# Minibinder variants against a DUF2913 family protein from Serratia

Target sequence: MSLTLLLERGRKHGPAGKLRQHLDYLWRSCSGNLAAQSDLFRLTYASETLKDQGWDNYVMDAREWKSGVTLTPSLNNGFYVEKTALNAAFTQDGRHLHPVPFRIIGDTVTFIRIMTEYGLNARLVDSTPDHHTVALEPA

Starting binder sequence: SIEDEKQFQALVDKQYNETKNEMEDYKEKGIKNLPIGDSLRMAQILNILIMSSERVLENVDDLTPEFIQYLKDKIKEAKDLLKDLQADN

Predicted complex (target, then binder):
């Protein structure tokens, strides 16, 4: 729906209806029923699913990422991402623009399956003795 | 209406304050690196608050001066918090 058409619908509801319409949109956007909405929400839900399955995870800063800070030796699966790459990869409204490399400790097959189940495009790029790299690529 | 303005402000304040408090709780615990899902959710919420408030200022007539100033202040506050969330270290 174009912005022009949306504005015209607001005018048909009158001035009192316009603010109420924006309030209703804000409420729906904040209340979390957006699972099929944006790539960013899909990634959020996929990340929470992995966390609920016991996966360790955190956003790393650029220094930690570049230095190769040892991901904690652990019995747990883990997934990690660099802050700048993550923040730059999505538009303000959550659409996926740029590939995002994730570093994986443990079960890459499950990581890729979960990402795919949420409609995200995950591909194994590289493996080293320390970790695997799985790229999340825009569709 | 004034009631709609109050409801909009209440929702924005609730979401902003919950996000700010969550970030402060992580800082208090000395946790520098957020879980990925939490970081994404916080960023998404702040962006929704900014965009919704900007759209109201741009597209809704007959707002009270107090509410206009509230929205401008909250946009600045939310942008600052988002910058803090996304900054290195």
């Amino acid at each position: 729906m174009s912005l022009t058409l949306l504005l015209e619908r607001g005018r048909k509801h009158g001035p009192a209806g316009k603010l109420r319409q924006h309030l209703d949109y804000l409420w729906r956007s904040c209340s979390g029923n957006l699972a099929a909405q944006s790539d960013l929400f899909r990634l959020t839900y996929a990340s929470e699913t992995l966390k609920d399955q016991g996966w360790d995870n955190y956003v790393m800063d650029a220094r930690e990422w570049k230095s190769g800070v040892t991901l904690t030796p652990s019995l747990n699966n883990g997934f990690y991402v660099e802050k700048t790459a993550l923040n730059a990869a999505f538009t303000q409204d959550g659409r996926h623009l740029h590939p995002v490399p994730f570093r994986i400790i443990g079960d890459t097959v499950t990581f890729i399956r979960i990402m795919t189940e949420y409609g995200l495009n995950a591909r194994l790029v590289d493996s080293t003795p320390d970790h695997h790299t799985v790229a999340l690529e825009p569709a | 209406s004034i009631e709609d303005e109050k409801q909009f402000q209440a929702l924005v304040d609730k979401q902003y304050n919950e996000t700010k408090n969550e970030m402060e709780d992580y800082k208090e615990k000395g946790i520098k690196n957020l879980p990925i899902g939490d970081s994404l959710r916080m960023a998404q919420i702040l962006n929704i608050l900014i965009m919704s408030s900007e759209r109201v200022l741009e597209n809704v007539d007959d707002l009270t001066p107090e509410f206009i100033q509230y929205l401008k202040d909250k946009i600045k506050e939310a942008k600052d918090l988002l910058k803090d969330l996304q900054a290195d270290n």

All structures and binding outcomes here are computed predictions, with no experiment behind them.

## Phe8Glu and Pro35Thr

Judged against the starting sequence, Phe8Glu with Pro35Thr confers greatly diminished predicted binding. Binder Phe8, in helix 1, lies against target His22, Leu23 and Leu26, while loop residue Pro35 only grazes the target. The mutant cannot be placed reliably. A charge among leucines is a plausible cause, but the two substitutions are not tested separately. Neither is kept.

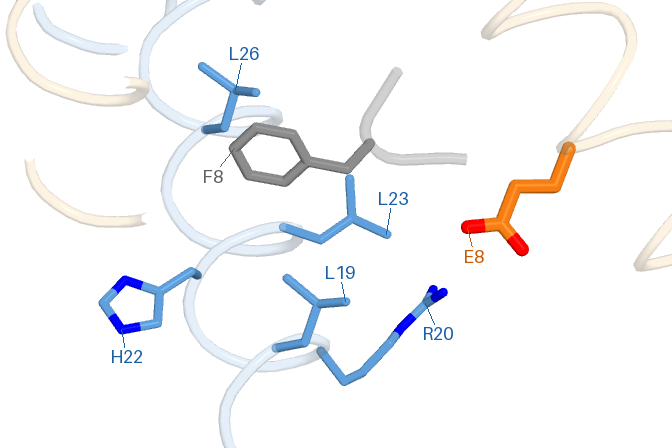
Phe8Glu laid onto the earlier pose near target His22, Leu23 and Leu26, with the old side chain gray, the new one orange and target residues blue. Here and below, any dashes link polar atoms that lie close in one sampled model; the text counts only contacts that most of the models share.

## Asn89Gln

The Asn89Gln mutant is predicted to bind the target about equally well. The binder's last residue brushes target Asp61 and Lys83 as asparagine, and only Asp61 as glutamine. Lengthening such a loosely engaged amide appears to matter little, and Asn89 stays.

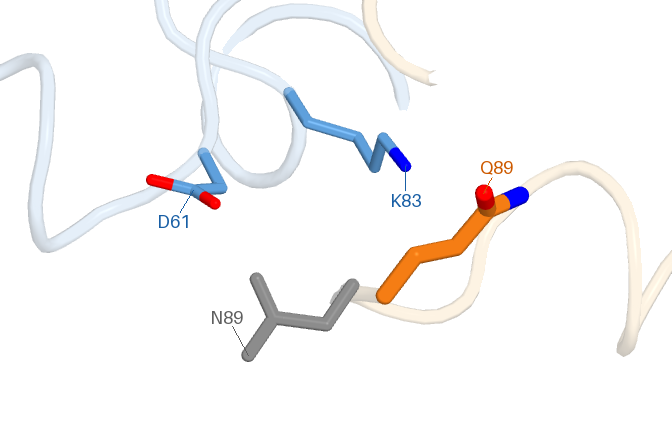
Asn89Gln beside target Asp61 and Lys83.

## Ile36Val

It seems from the prediction that the Ile36Val mutant binds about as strongly as the parent sequence, the best design so far. Binder Ile36, in helix 2, nestles among target Tyr58, Val59, Phe79, Tyr80, Val81 and Phe102. Valine keeps the backbone hydrogen bond to target Asn57 and the packing with Val59 and Phe79, loses the rest and adds target Ser47. A smaller branched hydrophobe apparently suffices, but Ile36 is retained.

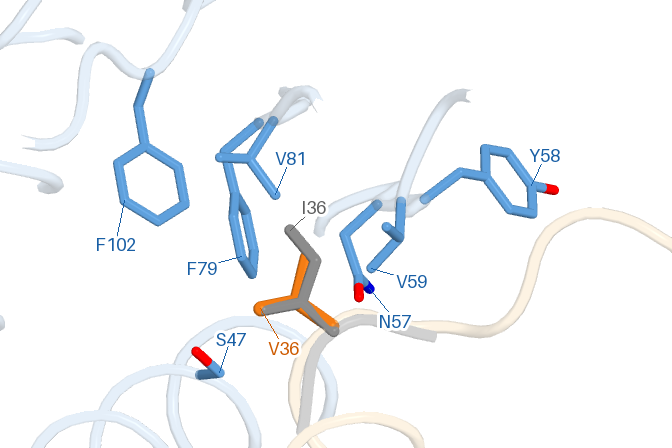
Ile36Val among target Ser47, Asn57, Val59 and Phe79.

## Leu40Pro

Relative to the parent sequence, Leu40Pro sharply reduces predicted binding. The binder's Leu40, in helix 2, fits against the target's Leu40, Leu43, Thr44 and Leu86, and with proline no dependable bound arrangement emerges. Proline offers less hydrophobic bulk and lacks the backbone amide hydrogen that a helix uses, so both packing and helix shape may suffer. Leu40 stays.

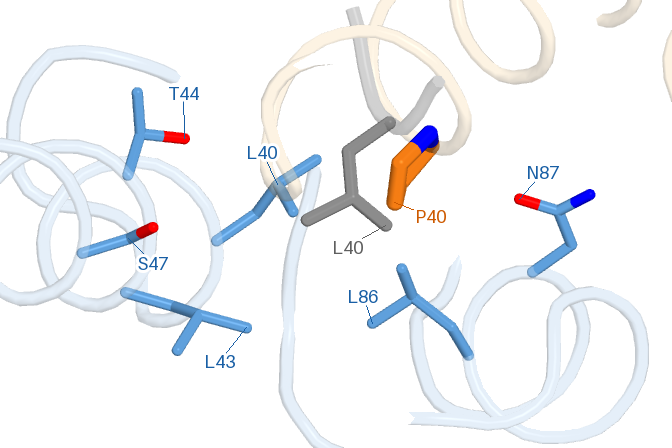
Binder Leu40Pro facing target Leu40, Leu43, Thr44 and Leu86.

## Ala87Arg

Judged against the parent sequence, Ala87Arg confers essentially no change in predicted binding. This position in the binder's tail hydrogen bonds to target Lys83 through its backbone, which arginine does as well. Contacts appear elsewhere, including binder Met51 with target Asp93 and binder Ser52 with target Leu26, but bring no clear benefit. The substitution is not kept.

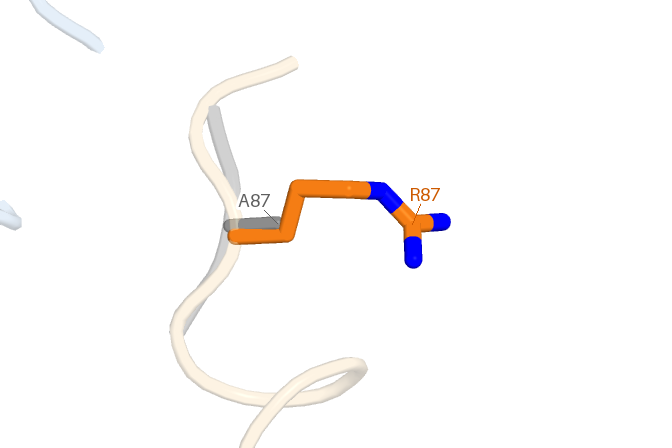
Ala87Arg, with no target residue near enough to be drawn.

## Asp88Met

The Asp88Met mutant is expected to bind the target far worse. Binder Asp88, in the tail, sits near the like charge of target Glu82, while methionine finds no lasting partner. The binder shifts, its Asn33 losing target Tyr58 and Glu64 and its Leu34 losing a backbone hydrogen bond with target Val59. The local contacts do not explain why removing an apparent repulsion has this effect. Asp88 stays.

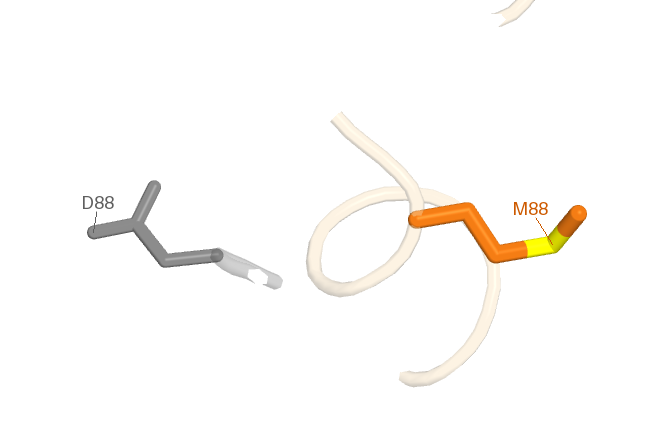
Asp88Met, with the old binder laid onto the new pose and no target residue close enough to show.

## Ala87Gln

The Ala87Gln mutant seems, as modelled, to bind about as strongly as the parent sequence. The backbone hydrogen bond to target Lys83 again survives. Elsewhere, binder Arg41 gains a salt bridge with target Glu48, and binder Gln44 a hydrogen bond to the backbone of target Phe41. Alanine, arginine and glutamine fare alike, suggesting that position 87 works mainly through its backbone. Alanine remains.

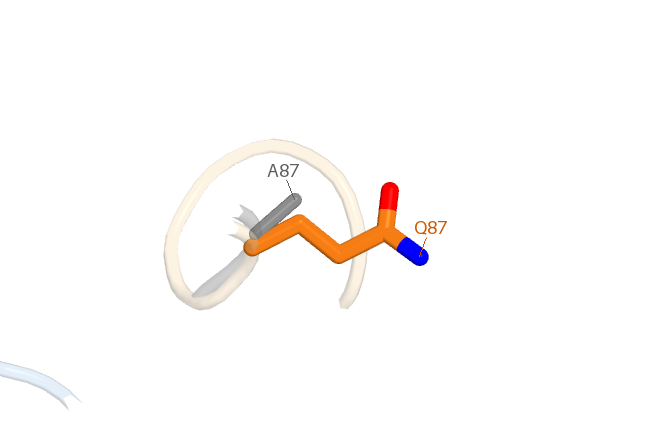
Ala87Gln, with no target residue within drawing range.

## Asp4Val

What Asp4Val does to predicted binding, relative to the parent sequence, is improve it. Binder Asp4, early in helix 1, touches target Leu19 and Arg20 and forms a salt bridge with the latter. Valine gives up the bridge but touches both, so a nonpolar group may better suit the leucine and the arginine's hydrocarbon stem. Binder Leu11 also gains target Leu23, binder Ile45 meets target Cys30, and binder Asn33 hydrogen bonds to the backbone of target Val59. Asp4Val joins the parent sequence.

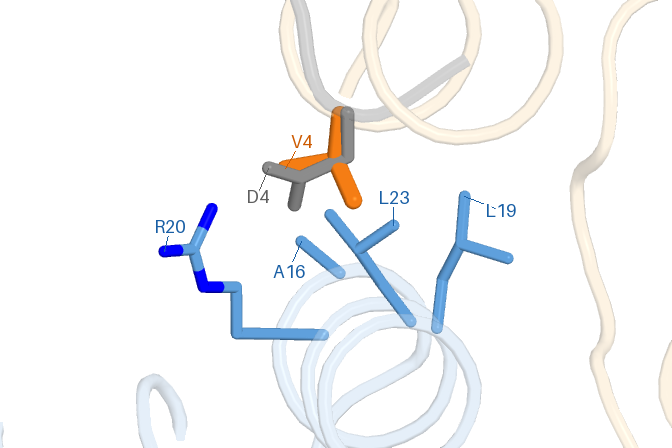
Asp4Val beside target Ala16, Leu19, Arg20 and Leu23.

## Gln44Glu

Against the new parent sequence, Gln44Glu confers much weaker predicted binding. Binder Gln44, in helix 2, rests on target Leu40 and Phe41 and hydrogen bonds to Thr44. Glutamate keeps target Leu40 but bonds to Ser38 instead. The pose moves, separating binder Val4 and Glu5 from target Leu19 and creating contacts with target Ser2 and Leu3. A charged group that cannot donate a hydrogen bond probably suits this partly nonpolar site poorly. Gln44 stays.

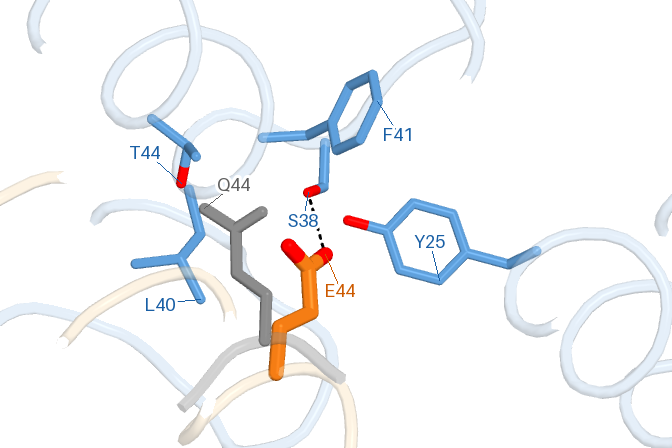
Gln44Glu near target Ser38, Leu40, Phe41 and Thr44.

## Ile48Pro

The Ile48Pro mutant is predicted to bind the target far worse. Both side chains touch target Ser29, but neighbors along helix 2 let go: binder Ile45 loses target Cys30, and binder Met51 loses target Asp93. Losses on either side are consistent with proline distorting the helix. The substitution is dropped.

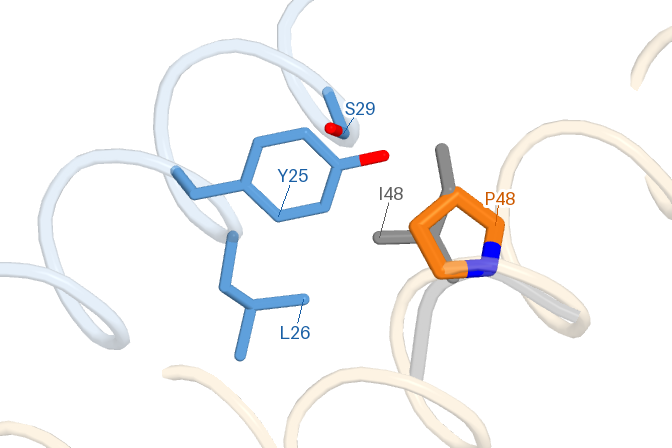
Ile48Pro near target Tyr25, Leu26 and Ser29, with the old binder laid onto the new pose.

## Leu34Ile and Ile48Met

It seems from the prediction that the mutant carrying Leu34Ile and Ile48Met binds much less strongly than the parent sequence. Binder loop residue Leu34 pairs backbone to backbone with target Val59, and binder Ile48 meets target Ser29. The mutant has no trustworthy pose to compare. Branching near the backbone might disturb the loop, or methionine might fit poorly, but neither can be singled out. Both are dropped.

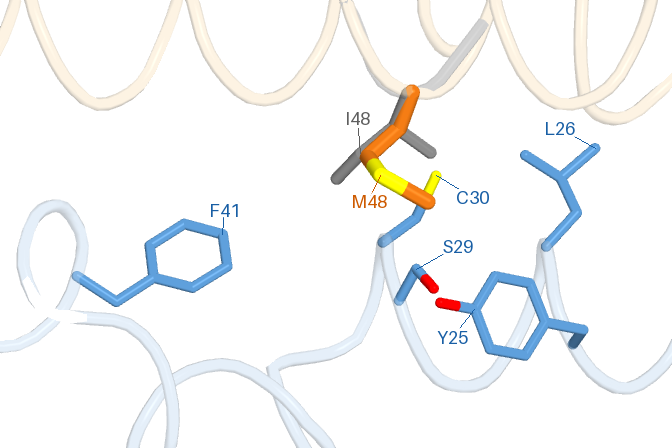
Ile48Met laid onto the earlier pose, near target Leu26, Ser29, Cys30 and Phe41.

## Ile45Met

Relative to the parent sequence, Ile45Met improves computed binding. This helix 2 position touches target Cys30 before and after. Binder Arg41 gains a salt bridge with target Glu48, while binder Leu11 loses target Leu23. Flexible methionine may settle more comfortably against the cysteine. The bridge alone is a doubtful explanation, since it also appears with Ala87Gln without benefit. Ile45Met is carried forward alongside Asp4Val.

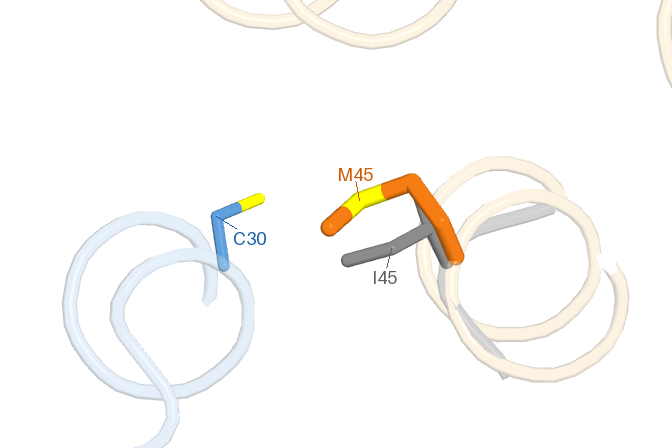
Ile45Met beside target Cys30.

## Phe8Trp

Judged against this parent sequence, Phe8Trp confers no appreciable change in predicted binding. Tryptophan keeps target Leu23 but gives up His22 and Leu26. Binder Glu5 loses target Leu19, while binder Asn47 gains a hydrogen bond to target Gln92. The site appears to tolerate a larger aromatic ring without rewarding it, so Phe8 stays.

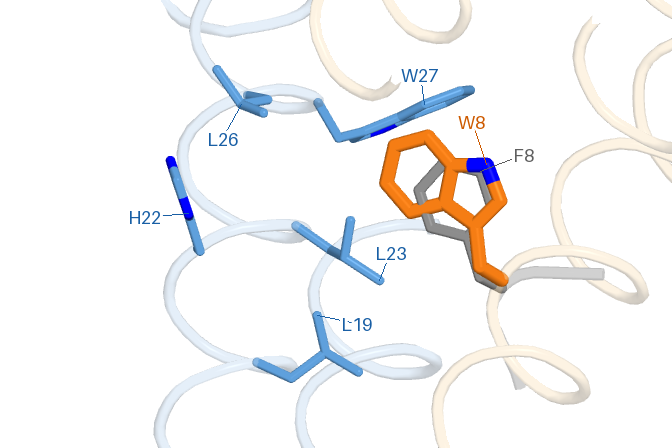
Phe8Trp among target His22, Leu23, Leu26 and Trp27.

## Leu85Lys

The Leu85Lys mutant is expected to bind the target about equally well. Binder Leu85, in helix 3, only skims target Lys83, and lysine skims both Lys83 and Asn87. The salt bridge between binder Asp38 and target Lys51 disappears at no evident cost. This peripheral position seems to accept a charge, but Leu85 is retained.

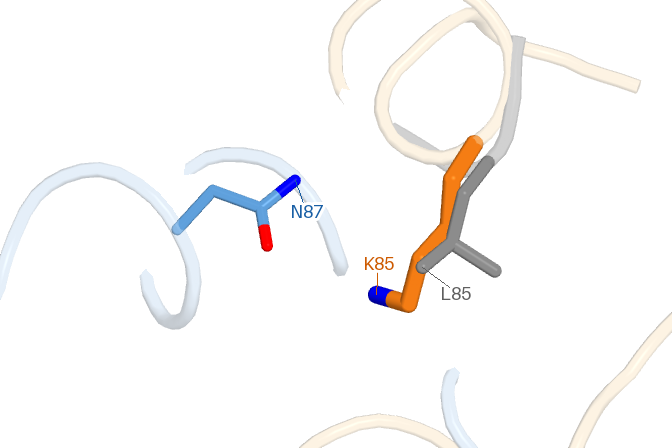
Leu85Lys near target Asn87.

## Leu63Val

As modelled, the Leu63Val mutant appears to bind about as strongly as the parent sequence. Either side chain in this binder loop makes only glancing contact with target Leu19, so shortening it probably sacrifices little. The hydrogen bond from binder Asn47 to target Gln92 appears again. Leu63 stays.

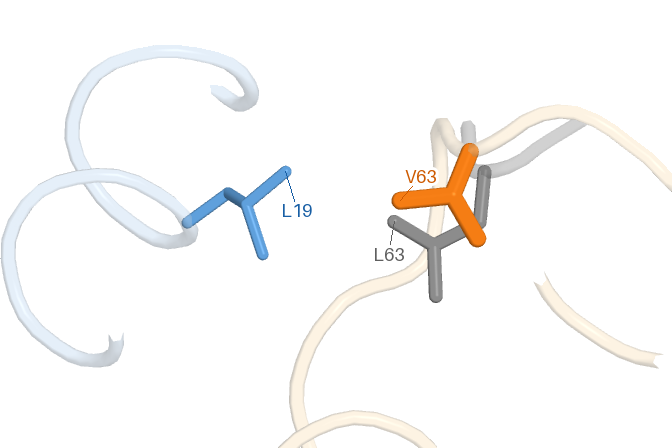
Leu63Val near target Leu19.

## Gln15Lys and Asn59Asp

What Gln15Lys and Asn59Asp together do to predicted binding is improve it over the parent sequence. Binder position 15, in helix 1, touches target Cys30 with either side chain. In helix 2, Asn59 scarcely reaches target Lys18 and His22, whereas Asp59 lies against His22 and hydrogen bonds to it. Binder Asn47 also bonds to target Gln92. A carboxylate is a good partner for histidine, which could explain the gain, but neither substitution is tested alone. Both are kept.

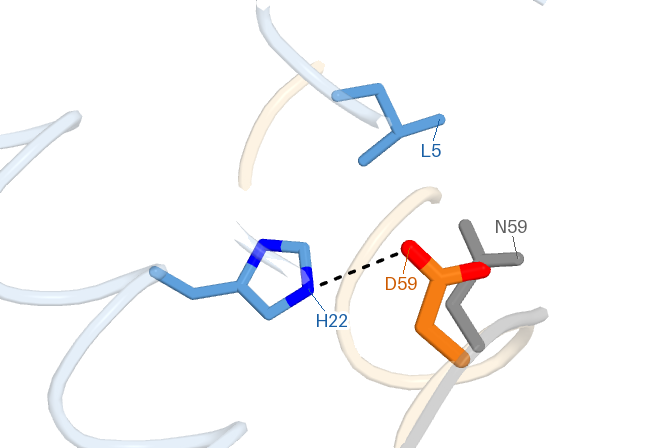
Asn59Asp beside target Leu5 and His22.

## Asp4Val, Gln15Lys, Ile45Met and Asn59Asp together

The best design of the series carries these four substitutions. It has a confidently modelled interface and is predicted to bind far better than the starting sequence.

Final binder sequence: SIEVEKQFQALVDKKYNETKNEMEDYKEKGIKNLPIGDSLRMAQMLNILIMSSERVLEDVDDLTPEFIQYLKDKIKEAKDLLKDLQADN

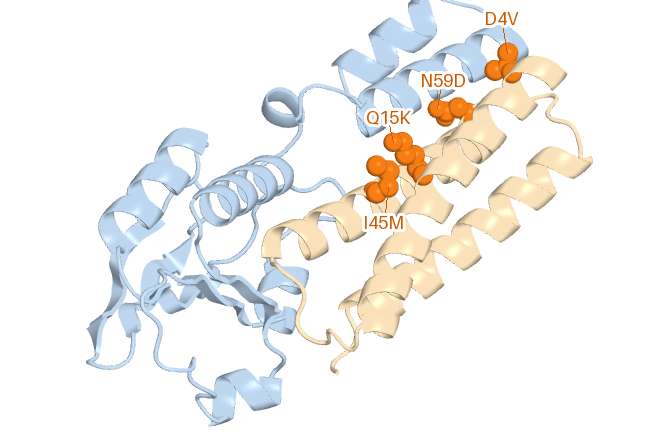
The whole final complex, with the target pale blue, the binder pale orange and the side chains from Asp4Val, Gln15Lys, Ile45Met and Asn59Asp as orange spheres.

The predictions favor a nonpolar face on binder helix 1 against the target helix bearing Leu19, Leu23, Leu26 and Trp27: valine over aspartate at 4 and an aromatic ring at 8, alongside Leu11. In binder helix 2 they favor a branched hydrophobe at 36 against the target's strands, leucine at 40, a neutral amide at 44, methionine at 45 and isoleucine at 48. Binder Asp59, facing target His22, is favored in combination with Lys15.

Binder positions 63, 85, 87 and 89 tolerate the substitutions tried. The predictions disfavor proline at 40 or 48, glutamate at 44 and methionine at 88, as well as the pairs Phe8Glu with Pro35Thr and Leu34Ile with Ile48Met.